# Mutating a minibinder against an Hpt domain-containing protein

The target was an Hpt domain-containing protein from Eubacteriales, and the sequence used may be one domain of it.

Target sequence: MNINECYQAMGADYEEVFGRLRSERLITKFVLKFPGDPSFSQLQSTLEEKNVEEAFRAAHTLKGVAQNLGFTPLYEATATLTEVLRAGNLPEDDNMMNAVAKEYERTVAAIEQLNA

Starting binder, 65 residues: SLAEEFIIDLLKYFIEGARRGQFGPEAIRNALERARRSKVLGNPEIARLYSILRRELEEVERREQ

Modelled complex:
């Protein structure tokens, strides 16, 4: 699987990312590094602890990385949750976090097929 | 952090490309904007690279006048 197919598998648009970043080498490097980023696991644990402030920081970090790398479905799910947490609230149910988890898993599964 | 590593490599890439004439001013402005929106300019290495790329942009803009 090549980098374009990797982006398709996560539901994103490689041409859009390349248009911004201009380097397949740069994109590939950071796509491969993404599964090592701790912000998703930090978001999970801080939400379980009901620590709104730390959950916001984790969500904001994850959103920023997803935005920079063009992981559009993950970015959109994380952005929605980030706005609730920014307001100082926990989400009323698990729907937003489940959406983030779904897109995170889809993104990581696609990256694993890239065969670093 | 991954965000800081990404922005460092992005800025280095665009500095090198700007010096080689690979990018017009719009591409360089967009890279600077992404670095700024990532809110990592508190990192001294990033601040230095940002300043260098801004200077490259100014030189490209001057040559196009």
């Amino acid at each position: 699987m090549n980098i374009n197919e990797c982006y398709q598998a996560m539901g994103a648009d490689y041409e859009e990312v390349f248009g911004r970043l201009r380097s397949e080498r740069l994109i590939t490097k950071f796509v491969l590094k993404f599964p090592g980023d701790p912000s998703f696991s930090q978001l999970q644990s801080t939400l379980e602890e009901k620590n709104v402030e730390e959950a916001f920081r984790a969500a904001h970090t994850l959103k920023g990385v997803a935005q920079n790398l063009g992981f559009t479905p993950l970015y959109e799910a994380t952005a929605t949750l980030t706005e609730v947490l920014r307001a100082g609230n926990l989400p009323e149910d698990d729907n937003m976090m489940n959406a983030v988890a779904k897109e995170y898993e889809r993104t990581v599964a696609a990256i694993e097929q890239l065969n670093a | 952090s991954l965000a800081e590593e990404f922005i460092i490599d992005l800025l280095k890439y665009f500095i090198e490309g700007a010096r080689r004439g690979q990018f017009g001013p719009e591409a360089i402005r967009n890279a600077l904007e992404r670095a700024r929106r990532s809110k990592v300019l508190g990192n001294p290495e990033i601040a230095r690279l940002y300043s260098i790329l801004r200077r490259e942009l100014e030189e490209v803009e001057r040559r196009e006048q």

The site on the target was mostly helical. Its nonpolar residues included Leu21, Leu26, Phe30, Phe34, Val65 and Leu69. Among its charged and polar residues were Arg20, Lys29, Lys33, Gln67 and Asn68 in helices, and Arg22, Ser23 and Asp37 in loops.

All structures and effects on binding here were computed, so they are plausible estimates rather than measurements. Each mutant was built on and compared with the reference, the best design up to that point.

## 1. Position 9

Mutating aspartate 9 to phenylalanine, in the binder's first helix, made the design rank far worse. The aspartate had formed a salt bridge with target Lys29 and rested against Phe30. The ring touched target Arg25, Leu26, Lys29 and Phe30, while binder Leu10 lost target Leu26 and binder Arg34 gained target Leu21. The added packing apparently could not replace the charge pair.

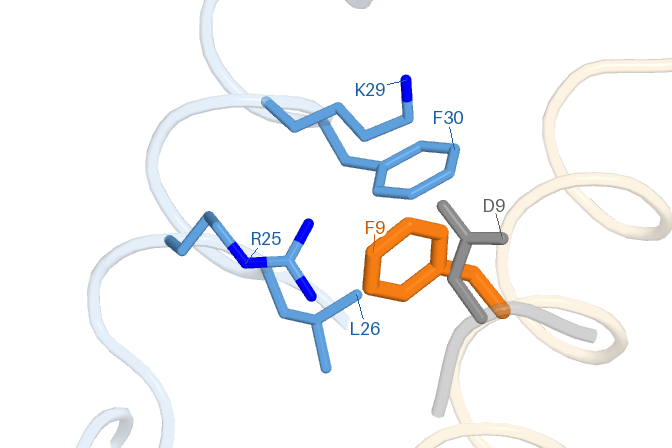
Aspartate 9 to phenylalanine, with the old side chain gray, the new one orange, and target Arg25, Leu26, Lys29 and Phe30 blue. Here and below, any dashes link polar atoms that lie close in one sampled model; some don't hold up in repeat predictions, and the text doesn't count them.

## 2. Positions 5 and 13

Glutamate 5 to arginine with tyrosine 13 to arginine, both in the first helix, was inferior by the score. Position 5 still touched target Phe30 but lost its salt bridge to Lys33. Position 13 kept target Ser23 but gave up its packing and backbone hydrogen bond with Arg22. Extra positive charge probably suited this basic surface poorly.

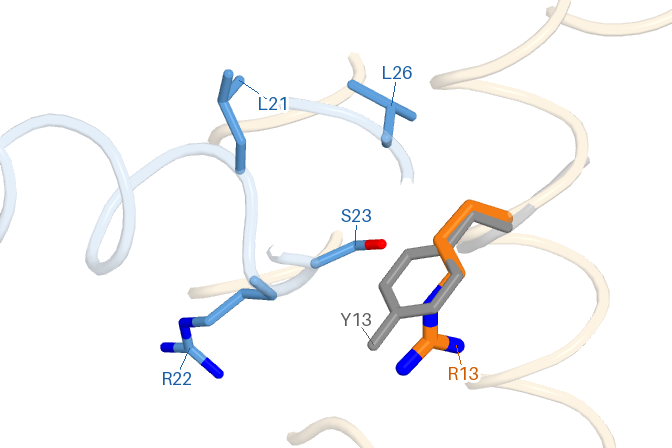
Tyrosine 13 to arginine, beside target Arg22 and Ser23.

## 3. Positions 5 and 34

The mutant combining glutamate 5 to glutamine and arginine 34 to lysine ranked much worse. Binder Arg34, in the second helix, had hydrogen-bonded to target Asn68, and binder Glu5 had paired with target Lys33. The mutant could not be placed reliably, leaving its contacts unknown.

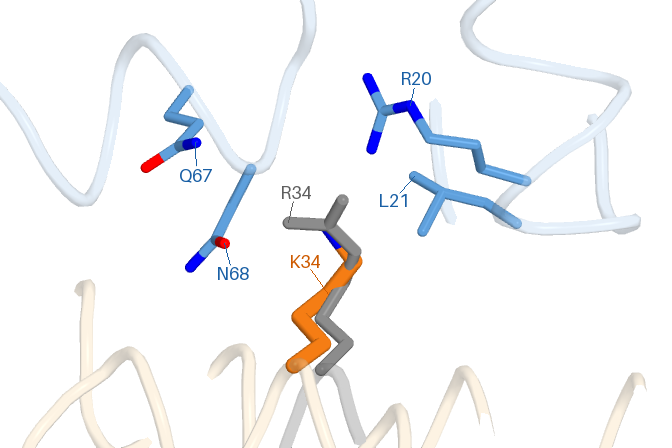
Arginine 34 to lysine, near target Arg20 and Asn68.

## 4. Positions 23 and 34

Phenylalanine 23 to leucine, in a binder loop, with arginine 34 to isoleucine was superior by the score and became the reference. The leucine only grazed target Arg22, where the ring had packed. The isoleucine brushed target Leu21 and Asn68, losing the hydrogen bond but also removing a positive charge beside target Arg20. Reduced repulsion may explain the gain, though neither mutation was tested alone.

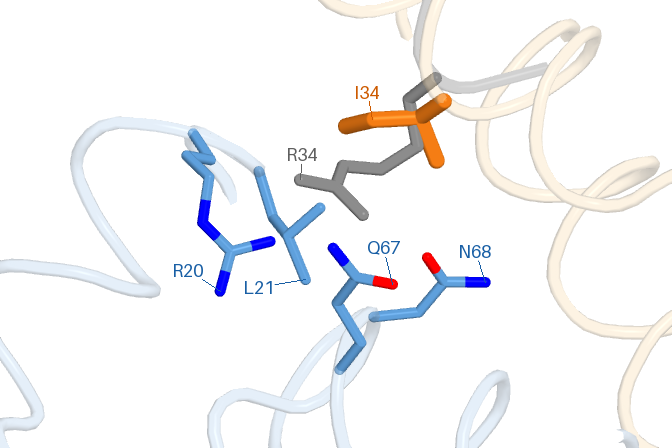
Arginine 34 to isoleucine, with target Arg20, Leu21 and Asn68.

## 5. Positions 9 and 23

With aspartate 9 to glutamine and leucine 23 to valine, the design ranked worse. The neutral glutamine stayed against target Phe30 without bridging to Lys29, and the valine lost the faint contact with target Arg22. Either loss could have contributed.

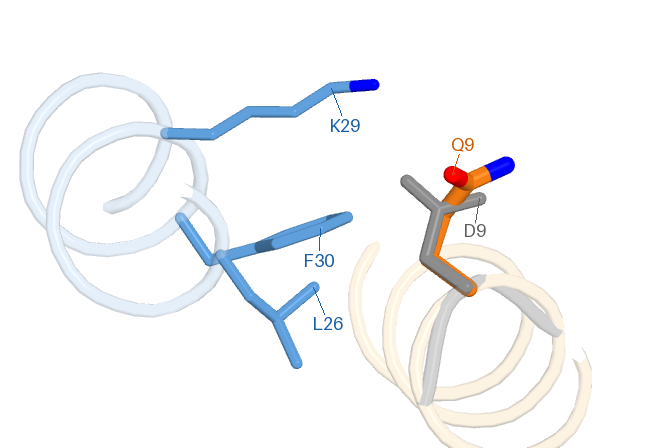
Aspartate 9 to glutamine, beside target Lys29 and Phe30.

## 6. Positions 9 and 37

Aspartate 9 to lysine plus arginine 37 to leucine was far inferior by the score. In the reference, binder Arg37 reached from the second helix to touch target Gln67 and hydrogen-bond to Asn68, a bond that a leucine side chain cannot make. The lysine may also have repelled target Lys29, but no trustworthy pose emerged.

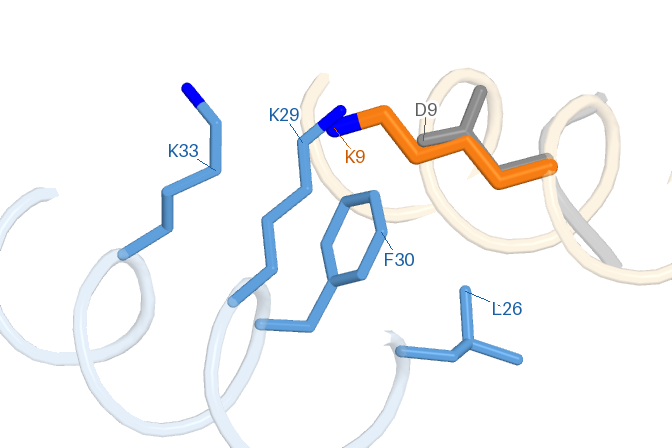
Aspartate 9 to lysine, overlaid on the reference pose near target Lys29 and Lys33.

## 7. Position 13

Changing tyrosine 13 to glutamate left the ranking about level, and the reference stood. Contacts with target Arg22 gave way to a hydrogen bond with target Ser23 and a salt bridge with Arg25, seemingly an even trade.

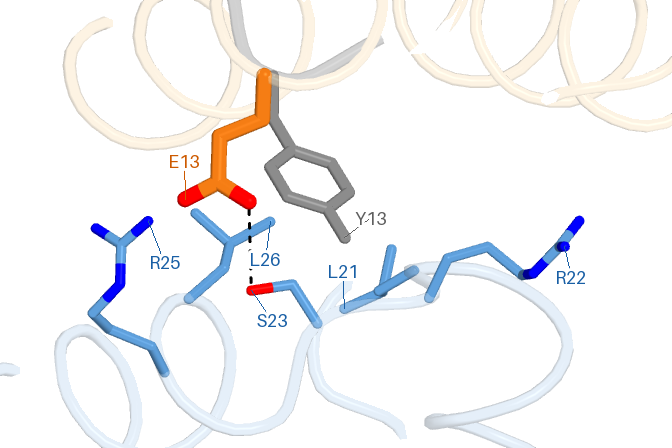
Tyrosine 13 to glutamate, with target Arg22, Ser23 and Arg25.

## 8. Positions 6 and 13

Together, phenylalanine 6 to aspartate and tyrosine 13 to phenylalanine ranked far worse. Binder Phe6, in the first helix, had nestled among target Leu21, Phe30, Asn68 and Leu69. A charge in that largely nonpolar patch seemed a likelier cause than the missing tyrosine hydroxyl, although the mutant's placement was uncertain.

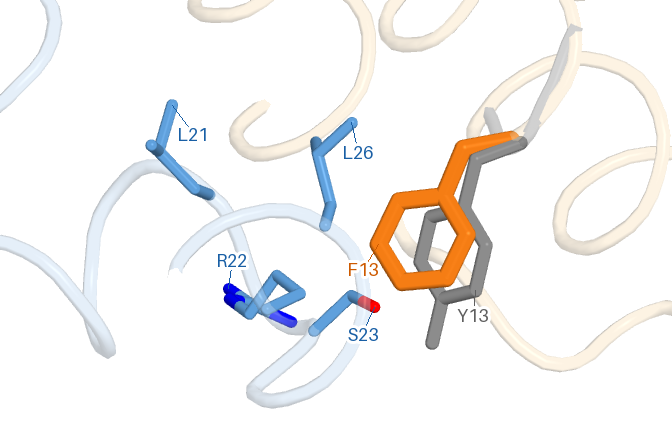
Tyrosine 13 to phenylalanine, overlaid on the reference pose by target Arg22 and Ser23.

## 9. Position 23

The binder mutation leucine 23 to serine proved inferior by the score. Only a light touch on target Arg22 disappeared, so the contacts did not readily explain the drop.

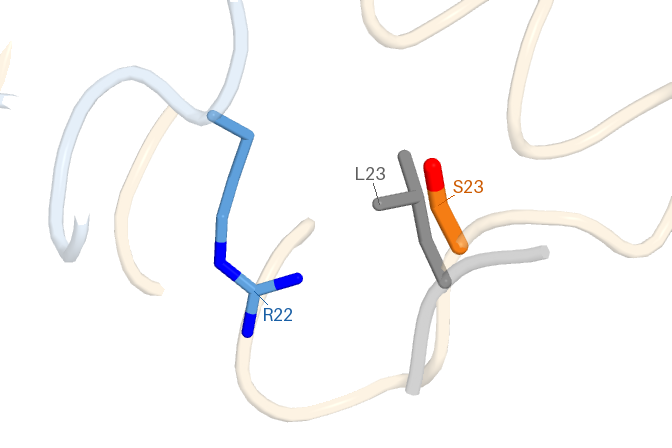
Leucine 23 to serine, near target Arg22.

## 10. Position 54

Arginine 54 to glutamate, in the binder's third helix, ranked about the same and was not kept. Neither side chain made steady contact with the target, which probably explained why reversing the charge mattered little.

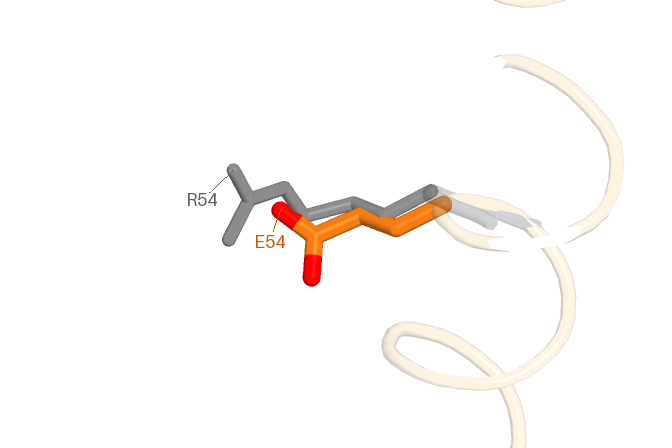
Arginine 54 to glutamate, with no target residue close enough to draw.

## 11. Positions 6 and 37

Pairing phenylalanine 6 to tryptophan with arginine 37 to alanine gave a mutant greatly inferior by the score. No dependable pose was found. The larger ring may have crowded the patch around target Phe30, and alanine could not supply the arginine's hydrogen bond to target Asn68.

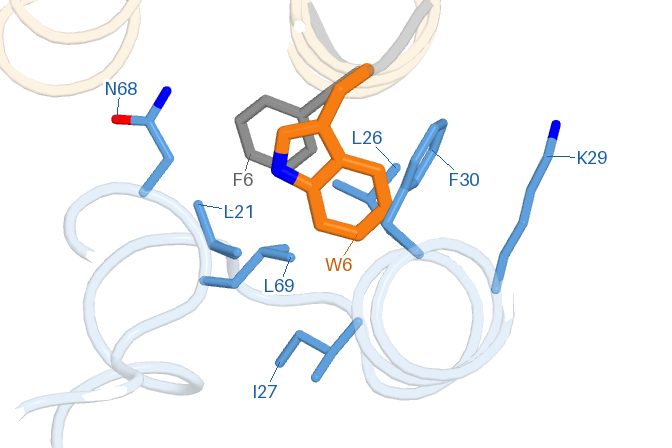
Phenylalanine 6 to tryptophan, overlaid on the reference pose among target Leu21, Leu26, Phe30 and Leu69.

## 12. Positions 6 and 13

Phenylalanine 6 to leucine with tyrosine 13 to arginine ranked worse. The leucine kept target Phe30, Asn68 and Leu69 and exchanged Leu21 for Leu26, while binder Leu10 picked up target Leu21. The arginine hydrogen-bonded to target Ser23 but lost Arg22 and sat near the positive Arg25. Either that repulsion or the smaller side chain at position 6 could have been responsible.

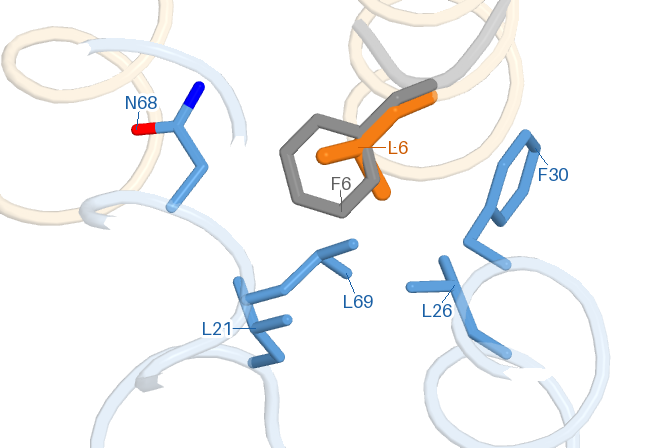
Phenylalanine 6 to leucine, among target Leu21, Leu26, Phe30 and Leu69.

## 13. Positions 5 and 37

The mutant carrying glutamate 5 to leucine and arginine 37 to serine ranked much worse. The leucine retained target Phe30 but not the Lys33 salt bridge, and the serine lost hold of target Gln67 and Asn68. Two polar links vanished together, so their costs could not be separated.

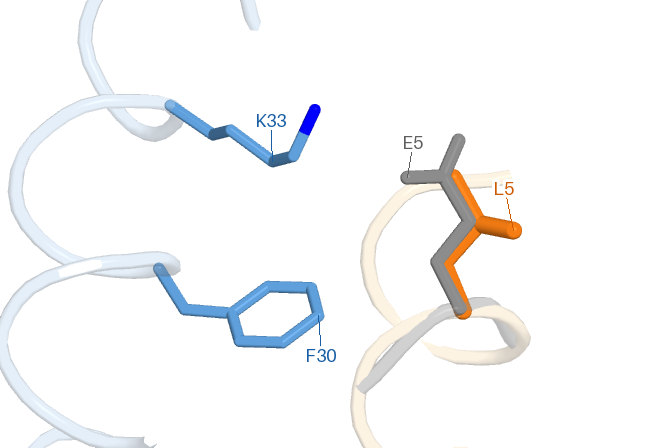
Glutamate 5 to leucine, beside target Phe30 and Lys33.

## 14. Position 6

On its own, phenylalanine 6 to arginine was far inferior by the score. The complex could not be modelled with confidence. The result suggested that the patch formed by target Leu21, Phe30 and Leu69 needed a nonpolar partner, consistent with the earlier aspartate mutant.

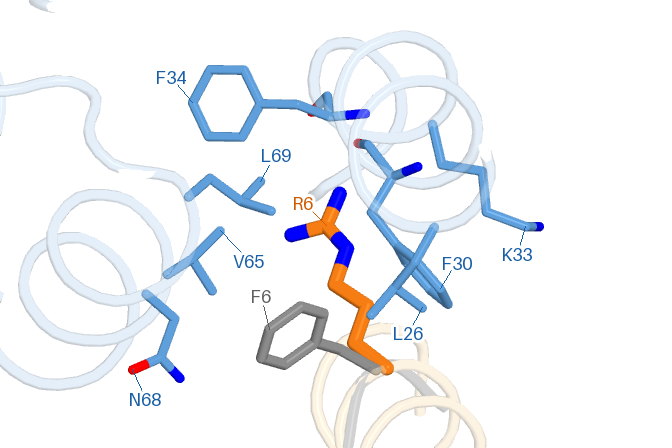
Phenylalanine 6 to arginine, overlaid on the reference pose near target Phe30, Val65 and Leu69.

## 15. Position 30

Asparagine 30 to arginine, in the binder's second helix, roughly tied with the reference and was set aside. The asparagine had no steady partner, whereas the arginine reached target Arg20. Packing between two positive side chains plausibly offered little net benefit.

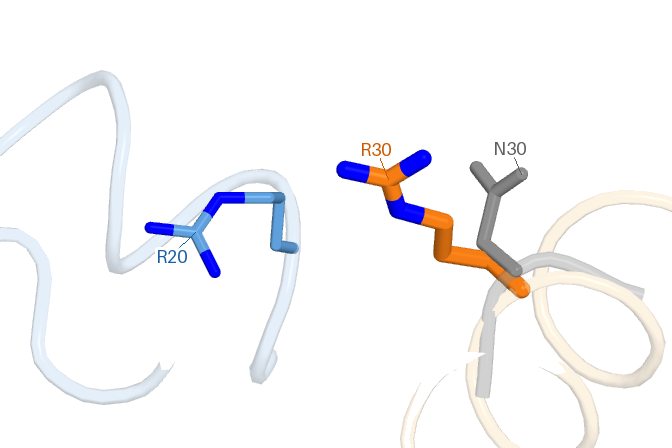
Asparagine 30 to arginine, next to target Arg20.

## 16. Position 13

After tyrosine 13 to histidine, the ranking was essentially unchanged, and tyrosine stayed. Histidine no longer packed against target Arg22 but preserved the hydrogen bond to its backbone and the contact with target Ser23, which apparently sufficed.

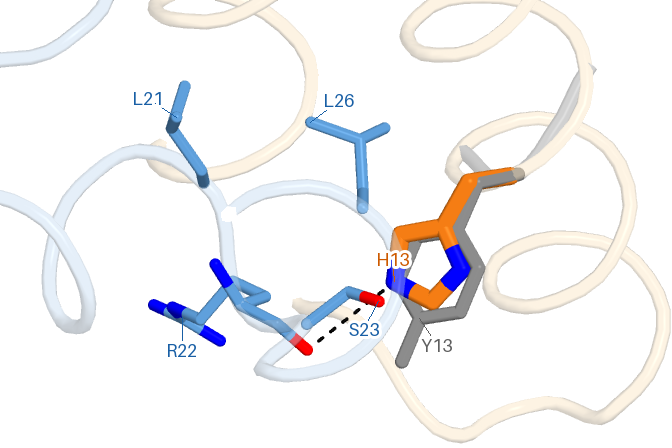
Tyrosine 13 to histidine, beside target Arg22 and Ser23.

## 17. Positions 2 and 13

Leucine 2 to tyrosine with tyrosine 13 to aspartate was comparable by the score and was not adopted. Binder Leu2, early in the first helix, had lain against target Phe30, Lys33, Phe34 and Asp37. Tyrosine kept these, adding target Val65, Leu69 and a hydrogen bond to the Phe30 backbone. The aspartate traded target Arg22 and Ser23 for a salt bridge with Arg25. The mutations may have been individually neutral or may have cancelled out.

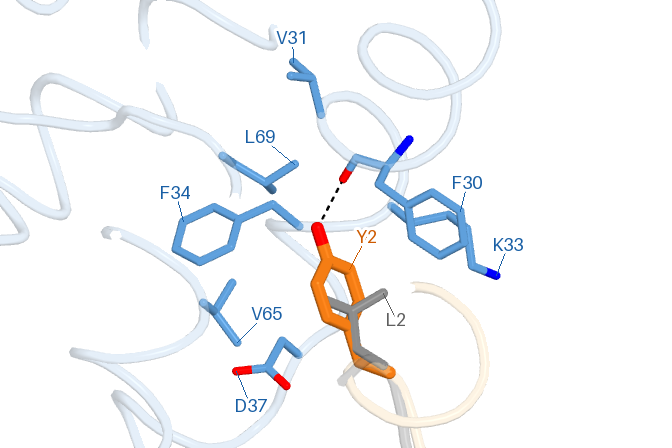
Leucine 2 to tyrosine, among target Phe30, Phe34, Val65 and Leu69.

## 18. Position 3

Alanine 3 to methionine, in the first helix, ranked better and was carried forward. The alanine had made no steady contact, while the longer, flexible methionine reached target Gly64 and Val65, probably helping by extending the nonpolar interface. The gain came even though binder Arg37 now lay near the like-charged target Arg20.

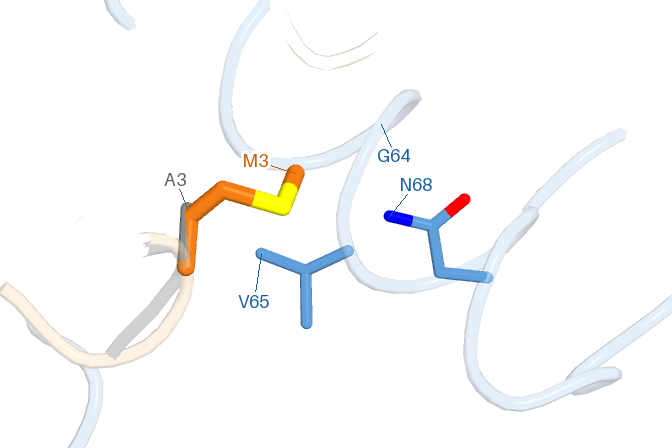
Alanine 3 to methionine, with target Gly64, Val65 and Asn68.

## 19. Position 2

Mutating leucine 2 to arginine left the design far inferior by the score. There was no reliable pose to inspect, but a positive charge presumably fitted badly where leucine had met target Phe30, Phe34 and the positive Lys33.

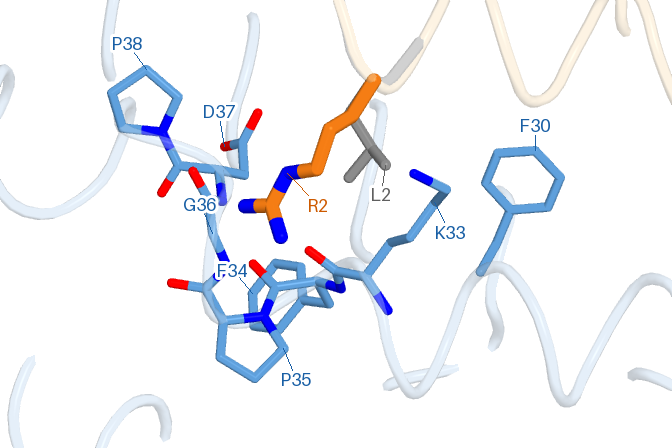
Leucine 2 to arginine, overlaid on the reference pose near target Phe30, Lys33, Phe34 and Asp37.

## The final design and what the predictions favored

The best design was mutant 18, carrying alanine 3 to methionine, phenylalanine 23 to leucine and arginine 34 to isoleucine. It ranked far better than the start, and its interface was predicted with confidence.

Final binder: SLMEEFIIDLLKYFIEGARRGQLGPEAIRNALEIARRSKVLGNPEIARLYSILRRELEEVERREQ

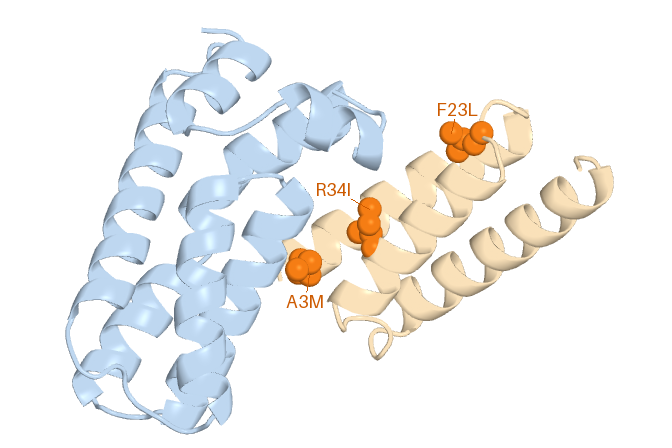
The final complex, with the target pale blue, the binder pale orange and side chains that differ from the start as orange spheres.

The predictions favored a nonpolar face on the binder's first helix: leucine or perhaps tyrosine at 2, methionine at 3 and phenylalanine at 6, alongside the untested Leu10 and Phe14. They also favored acidic residues at 5 and 9, facing target Lys33 and Lys29, and binder Arg37, which joined binder Ser38 in hydrogen-bonding to target Asn68. The evidence for positions 5 and 37 came only from double mutants, as did the preference for isoleucine at 34. Binder position 13 accepted tyrosine, histidine or glutamate, each able to make a polar contact.

For predicted binding, the changes to avoid were a charge at binder position 6, arginine at 2, serine at 23 and loss of the salt bridges to the target's lysines. Added positive charge facing this basic site never appeared in an improved mutant.